# Tuning a nanobody against a SnoaL-like enzyme

The target is a predicted SnoaL-like aldol condensation-catalyzing enzyme from Pseudomonadota, possibly just one domain of the full protein. The site spans helix and strand residues, many of them hydrophobic, and loops rich in proline and charged side chains.

Target sequence: MVSARPSLASTSRGLTVHSSRTRFAGRLDSGVRCHTTHLGGHMLKAQLATTIAFVMCCSSVQAETTAKATCEPTAEGSRNLVVSFYTQALIDKQVRAAFDTYVSPDFVEHKPDVPNGSRSAVVDFLEGLVTELPGARWEILRTVAEKDLVFLHARFSPAPGAPPYAIADVFRVDNCAIVEHWDVVGPPRDGMPNKNSRF

Starting nanobody (VHH): QVQLQESGGGLVQAGGSLRLSCAASGSISSHYDMGWYRQAPGKQREFVAISTYGSNTVAGSVKGRFTISRDNAKNTVYLQMNSLEPEDTAVYYCNVFRGLRFYWGQGTQVTVSA

The predicted pose of the binder on its target:
Amino acid sequence: MVSARPSLASTSRGLTVHSSRTRFAGRLDSGVRCHTTHLGGHMLKAQLATTIAFVMCCSSVQAETTAKATCEPTAEGSRNLVVSFYTQALIDKQVRAAFDTYVSPDFVEHKPDVPNGSRSAVVDFLEGLVTELPGARWEILRTVAEKDLVFLHARFSPAPGAPPYAIADVFRVDNCAIVEHWDVVGPPRDGMPNKNSRF
Amino acid sequence: QVQLQESGGGLVQAGGSLRLSCAASGSISSHYDMGWYRQAPGKQREFVAISTYGSNTVAGSVKGRFTISRDNAKNTVYLQMNSLEPEDTAVYYCNVFRGLRFYWGQGTQVTVSA
């Protein structure tokens, strides 16, 4: 079993309103549920103030119906969020769903192999990888978090029996969403003078 | 973009030998891994061998029979296949791997008859 220790189960999502700059050019205001209501025509208290609270419904901009993940606003919360993302995206090979859940629309990728460092390019890159290599396995070995950064050490095997790669991933988390990523990928090595593994 | 061209496949009797070659061209850095996978009909593509910068590894099922080698000046990887068995019959794919990105050749058929 290569699954990493599951951290906290994914938290239920709160509805988050934020601006989207993708295909919704000219998007209307968010679906702020006008909680407070206003009536046309208010009565004084003495007028049987069974005032009908009118909800002034604002046109919602919930074009992004997916709620963002919630997390504790701590390094530990960021770490648990990143572990949940990594598990869903790479270990469970549900790349697009994991990005929808945990990754900011403004995400920036620093891995040189990803064109332009855009969110959509990373999604396409990783979807291709897991599709071409259905036997690939990621195993989370260690995590360390400080402030808004999460470091993750992983073993990656492209196929059963293939020698593993060592991966170091760095994530930045802001407002319970992944906003940046860097990595270093080390190839298999053999015949080295140090017999301790990289794992 | 990386382009891979395999050659050297064919029909051989059990116990025989073949040598596969794969030449890489295009934009390749010197820090990439080259290897071989194979796919028999109805099966998933499986690992055969990889040559990294610093090591060579073959799958356990072919250890002692197959050897991988590499000529970095020519961006070419070789698979020497000895003591071939009918179960080695497959399409053999060359690959280049760098930074979690795989590039694949078109494949070369190896058929081992009894």

All structures and changes in binding here are predictions; nothing is measured. Each design is compared with the baseline, meaning the best design so far, and substitutions are always in the binder.

## 1. F97→Y

Adding a hydroxyl to this CDR3 ring gives a design that scores below the baseline. Both phenylalanine and tyrosine rest against target F156 and Y165, so the contacts don't explain the drop. Possibly a hydroxyl at the tip of a rigid ring is hard to accommodate here.

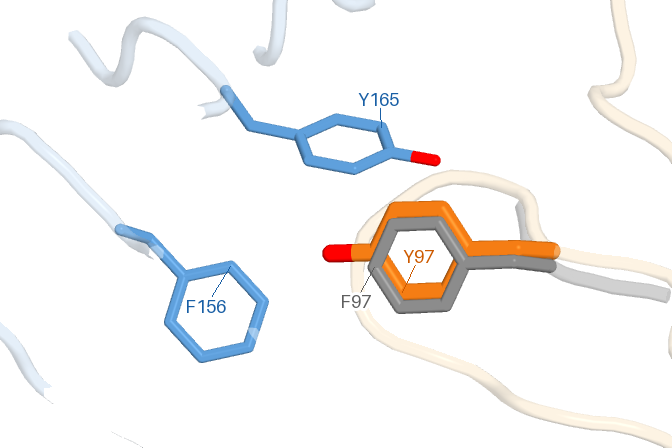
Binder F97→Y, with the old side chain in gray, the new one in orange, and target F156 and Y165 in blue. In every panel, a dashed line is a polar contact in that particular model; the text goes by what most predictions agree on, which may be fewer bonds.

## 2. F97→L and R101→A

This CDR3 pair scores about level with the baseline and is not kept. Leucine holds on to target Y165 but loses F156, while alanine retains arginine's contact with target F125 and adds D113. The whole pose shifts too, which makes the two effects hard to separate.

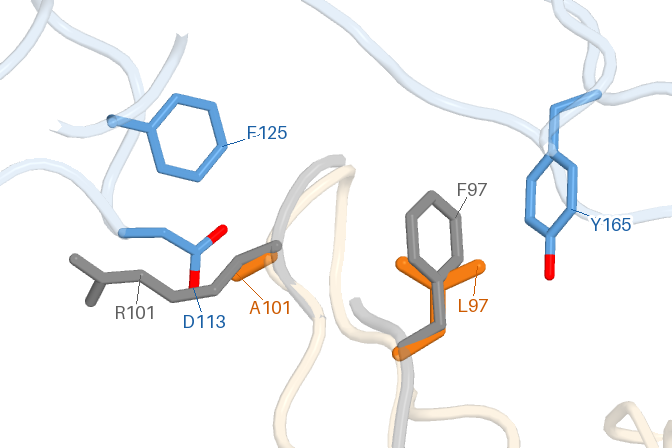
F97→L and R101→A with target D113, F125 and Y165, the old binder overlaid on the new pose.

## 3. T52→E

With glutamate at this CDR2 position, the design scores below the baseline. Threonine sits against target P188 and hydrogen bonds to its backbone, whereas glutamate only grazes P187 and P188. The likely cost is trading a short, well-placed polar group for a longer, charged one with no partner.

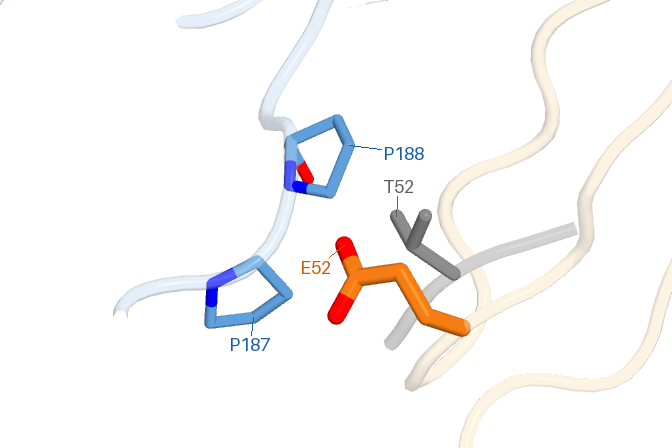
T52→E beside target P187 and P188.

## 4. R98→W

Tryptophan in this CDR3 position scores below the baseline. Arginine forms a salt bridge with target D113, which a neutral indole cannot replace. The tryptophan finds no lasting contact and the binder moves, suggesting that the charge pair helps position the loop.

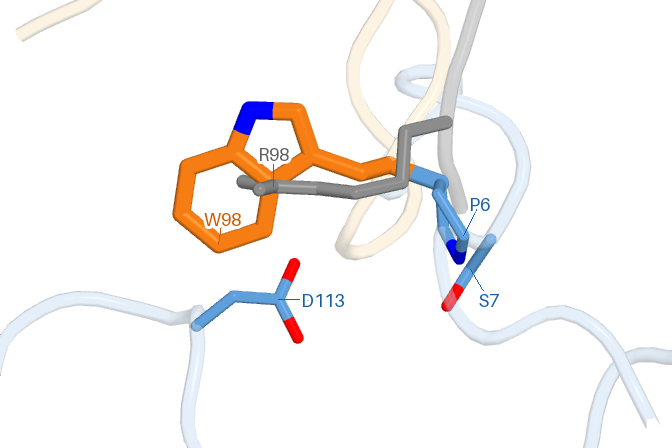
R98→W with target P6, S7 and D113.

## 5. G54→N and S55→V

Together these CDR2 substitutions score roughly even with the baseline. Asparagine hydrogen bonds to the backbone of target D190, which glycine hardly reaches. Valine keeps serine's contacts with target R189 and D190 and adds P163 and P188. However, binder T52 loses its hydrogen bond to the target's P188 backbone, so gains and losses may cancel. Neither substitution carries forward.

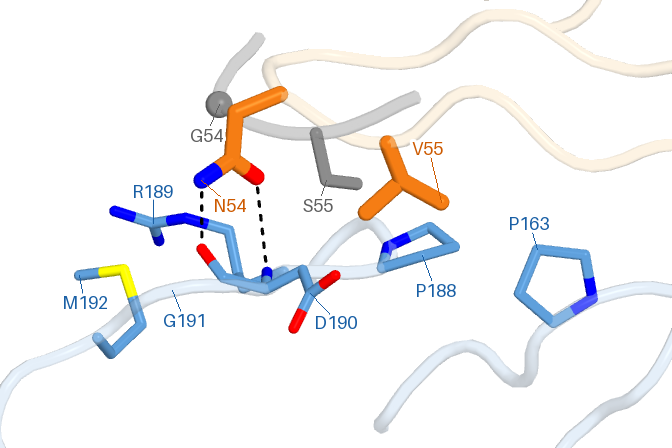
G54→N and S55→V among target P163, P188, R189 and D190.

## 6. D33→I and T52→Y

The result of this pair is a score below the baseline. In CDR1, isoleucine still touches target Y165 and reaches P187, but cannot make aspartate's hydrogen bond to Y165. In CDR2, tyrosine lies against target P187 and R189, giving up threonine's bond to the P188 backbone.

Binder I50, F97 and F102 all gain nonpolar contacts. These apparently fail to repay the lost hydrogen bonds, though neither substitution can be blamed alone.

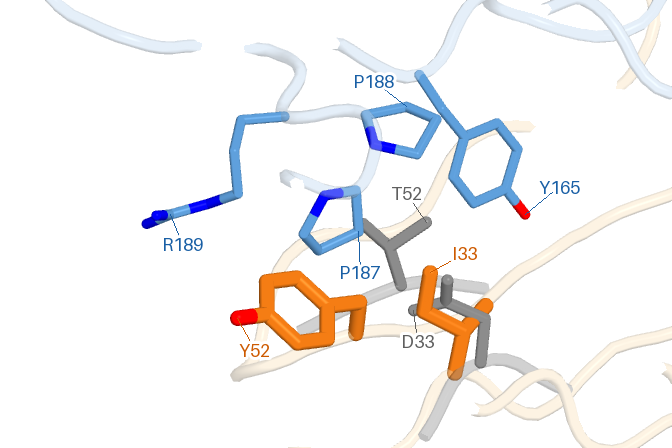
D33→I and T52→Y with target Y165, P187, P188 and R189.

## 7. G99→K

Replacing this CDR3 glycine with lysine scores below the baseline. The backbone hydrogen bond to target K111 survives and the side chain adds no contact, so the cause is not evident. One possibility is that another positive charge is unwelcome so near K111.

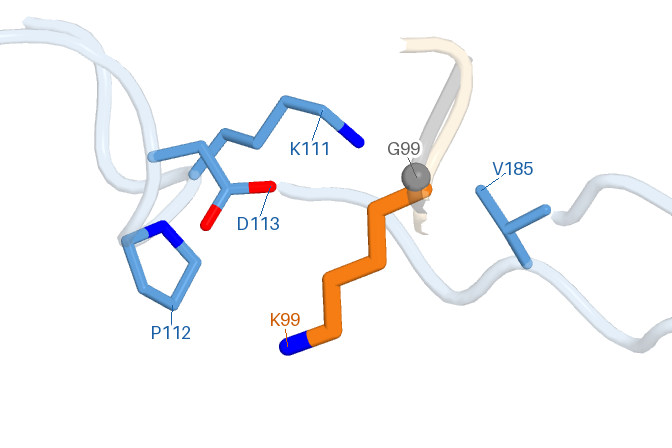
G99→K near target K111, P112, D113 and V185.

## 8. G54→Y

Tyrosine at this CDR2 position scores above the baseline. Where glycine only brushes target D190, the new ring lies against P187 and R189. Aromatic faces pair well with proline rings and arginine side chains, so this added surface plausibly explains the predicted gain. Y54 becomes part of the baseline.

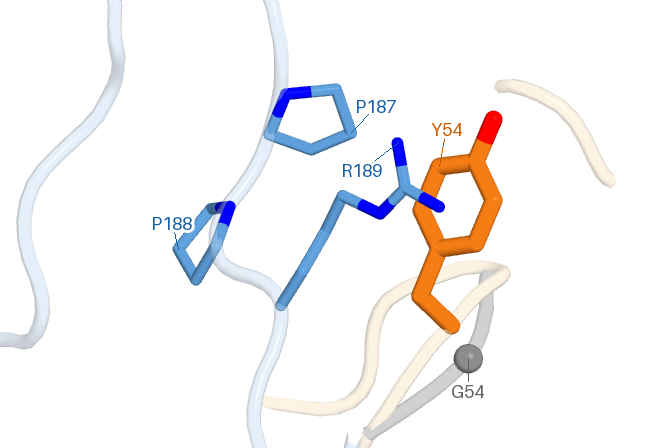
G54→Y alongside target P187, P188 and R189.

## 9. I50→F and G99→F

This design scores far below the baseline. Beforehand, I50 in CDR2 touches target P163, and the backbone of G99 in CDR3 bonds to target K111. With both phenylalanines, the binder cannot be placed reliably, so there are no new contacts to interpret. Crowding is a reasonable guess, but it could arise at either position.

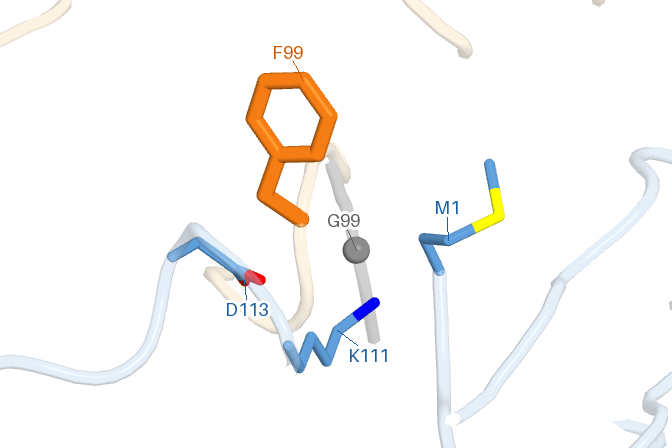
G99→F with target M1, K111 and D113.

## 10. T52→Y and S55→R

Changing both CDR2 residues puts the score far below the baseline. In the baseline, T52 and S55 each hydrogen bond to the backbone of target P188. Both bonds disappear, although tyrosine still touches target P187 and P188, and arginine preserves the bond to the D190 backbone.

Binder Y54 also loses target P187. New contacts from binder F102 and W104 to target L129 and L133, respectively, do not compensate. The two bulky residues probably spoil a close fit between loops.

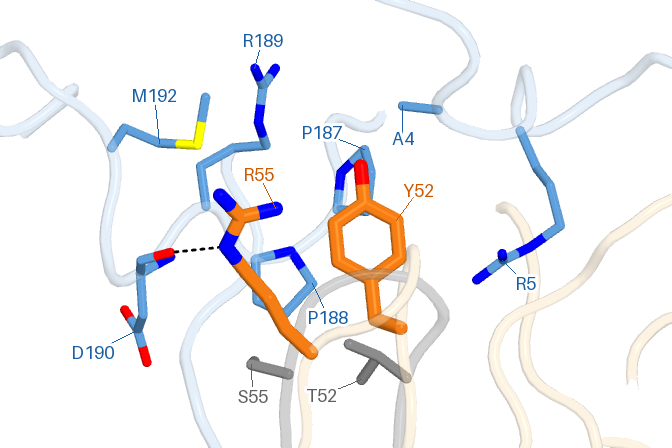
T52→Y and S55→R by target P187, P188, R189 and D190.

## 11. G99→N

Asparagine scores about the same as the baseline, so glycine stays. The backbone bond to target K111 persists, and the amide now touches and hydrogen bonds to target D113. CDR3 evidently has room for a modest neutral side chain here, but the new bond may only repay the cost of stripping water from its partners.

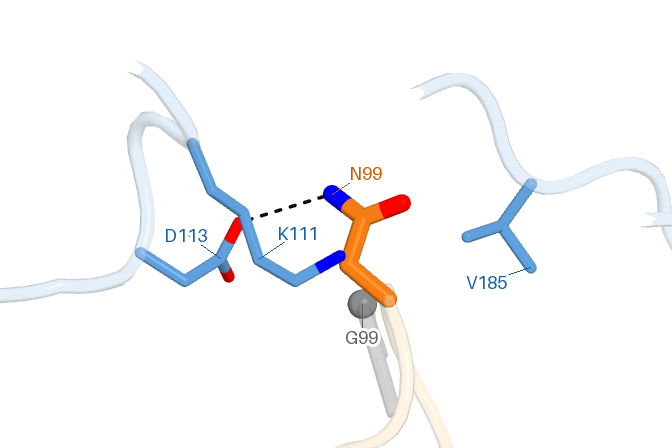
G99→N with target K111, D113 and V185.

## 12. F97→Q

The score is essentially unchanged with glutamine, which is not adopted. It gives up target F156 but stays against Y165 and hydrogen bonds to it. Elsewhere, binder L100 trades target F125 for Y165, and binder F102 and W104 gain leucine contacts. Binder D33 loses its close fit against target Y165, and binder S55 its bond to target P188. Position 97 therefore seems not to require an aromatic ring.

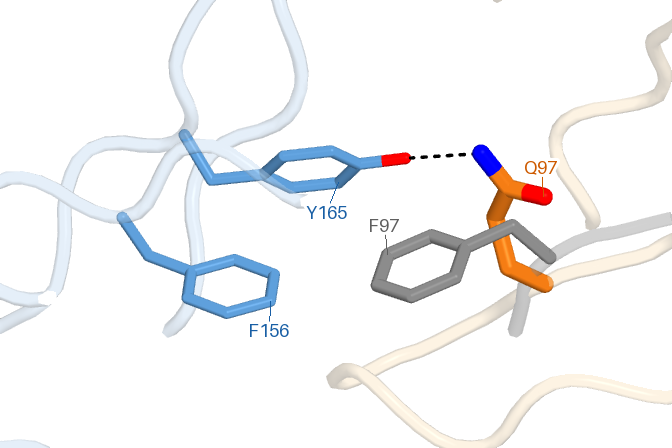
F97→Q next to target F156 and Y165.

## 13. R101→A and F102→V

Shrinking these CDR3 neighbors yields a design that scores above the baseline. Alanine touches target F125 just as arginine does. Valine only skims target L129 and L133, whereas phenylalanine sits against L133 and P158.

Meanwhile, binder F97 picks up target L133 and P158, and binder W104 also gains L133. Removing bulk may let nearby residues settle onto this hydrophobic patch. Neither substitution is tested alone, so the credit belongs to the pair, and both join Y54 in the baseline.

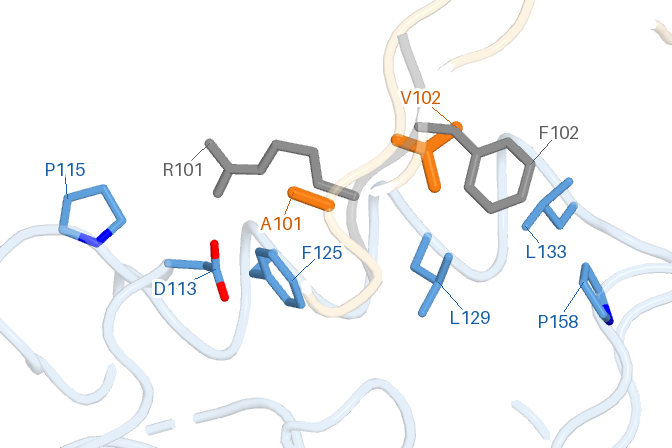
R101→A and F102→V with target D113, F125, L129, L133 and P158.

## 14. T57→Q and L100→V

This combination scores below the baseline. In CDR2, glutamine keeps threonine's contact with target P163 and adds D190. In CDR3, leucine nestles among target F156, Y165 and V185, but the shorter valine meets K111 and F125 instead.

The pose shifts, bringing binder Y37 against target L133 while binder F97 loses target Y165. The hydrogen bonds from binder G99 to target K111 and binder W104 to target E132 also go. Leucine's reach may matter, although an effect of Q57 cannot be excluded.

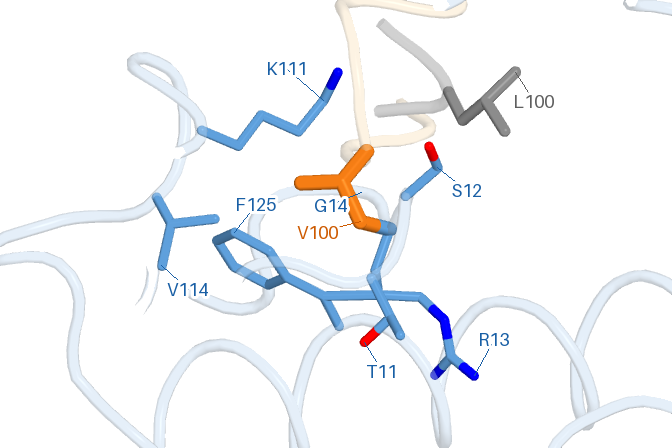
L100→V with target K111, V114, F125 and the stretch from T11 to G14.

## 15. F97→L

On its own, leucine scores above the baseline and is kept. It retains phenylalanine's contacts with target P158 and Y165 while releasing L133, and binder V102 now settles against target L129 and L133. Binder S55 loses its bond to the target's D190 backbone.

A smaller residue at 97 may let CDR3 fit more snugly. The same substitution brings no gain alongside A101 in design 2, where the binder still has G54 and F102, so its value appears to depend on context.

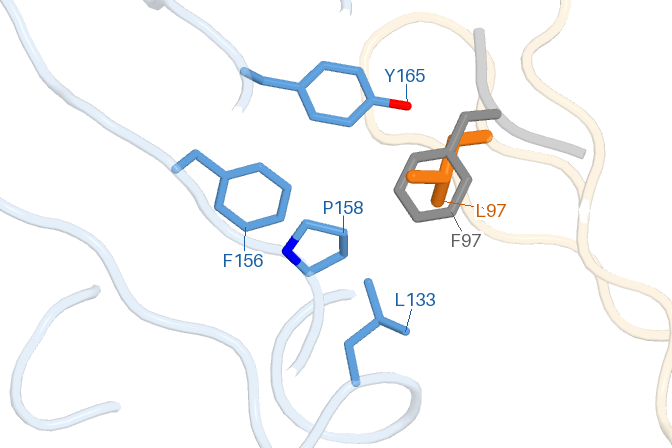
F97→L among target L133, F156, P158 and Y165.

## 16. T52→D and V102→M

With these two substitutions, the design scores far below the baseline. Aspartate loses threonine's snug contact with target P187 and P188, including the backbone hydrogen bond, and only grazes P188 and R189. Methionine keeps valine's contacts with target L129 and L133 but drops E132.

Binder A101 gains target D113, yet binder Y54 loses target P187, binder S55 no longer bonds to target P188, and binder D33 fits less closely against target Y165. Disruption of CDR2 is a plausible cause, though methionine may contribute.

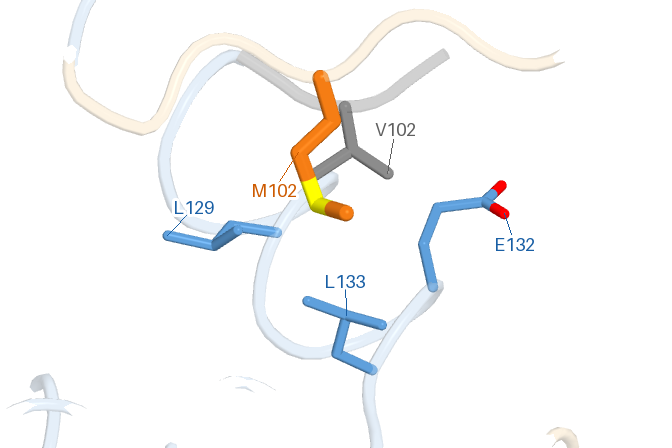
V102→M against target L129, E132 and L133.

## What this target wants from a binder

The best design is number 15, carrying G54→Y, F97→L, R101→A and F102→V. It scores far above the starting nanobody, and its interface is predicted with confidence.

Final sequence: QVQLQESGGGLVQAGGSLRLSCAASGSISSHYDMGWYRQAPGKQREFVAISTYYSNTVAGSVKGRFTISRDNAKNTVYLQMNSLEPEDTAVYYCNVLRGLAVYWGQGTQVTVSA

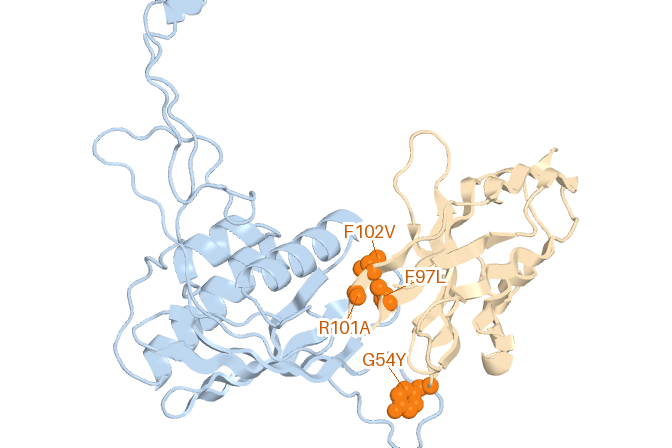
The final complex, with the target in pale blue, the binder in pale orange, and side chains that differ from the start as orange spheres.

Along the target loop from P187 to D190, the predictions favor small hydroxyl residues at binder 52 and 55 to bond with the backbone, plus a tyrosine at 54. Binder F47, I50 and T57 cover target P163, while binder D33 hydrogen bonds to target Y165.

Over the hydrophobic helix and strand surface, they favor an aliphatic CDR3, with leucines at 97 and 100, alanine at 101 and valine at 102. Polar links surround that patch: binder R98 to target D113, the binder's G99 backbone to target K111, and binder W104 to target E132.

The predictions disfavor glutamate at binder 52, tyrosine at 97, tryptophan at 98 and lysine at 99. Every design that replaces T52 scores lower. D33→I, I50→F, S55→R, T57→Q, G99→F, L100→V and V102→M appear only in losing pairs, so they call for caution without being individually ruled out.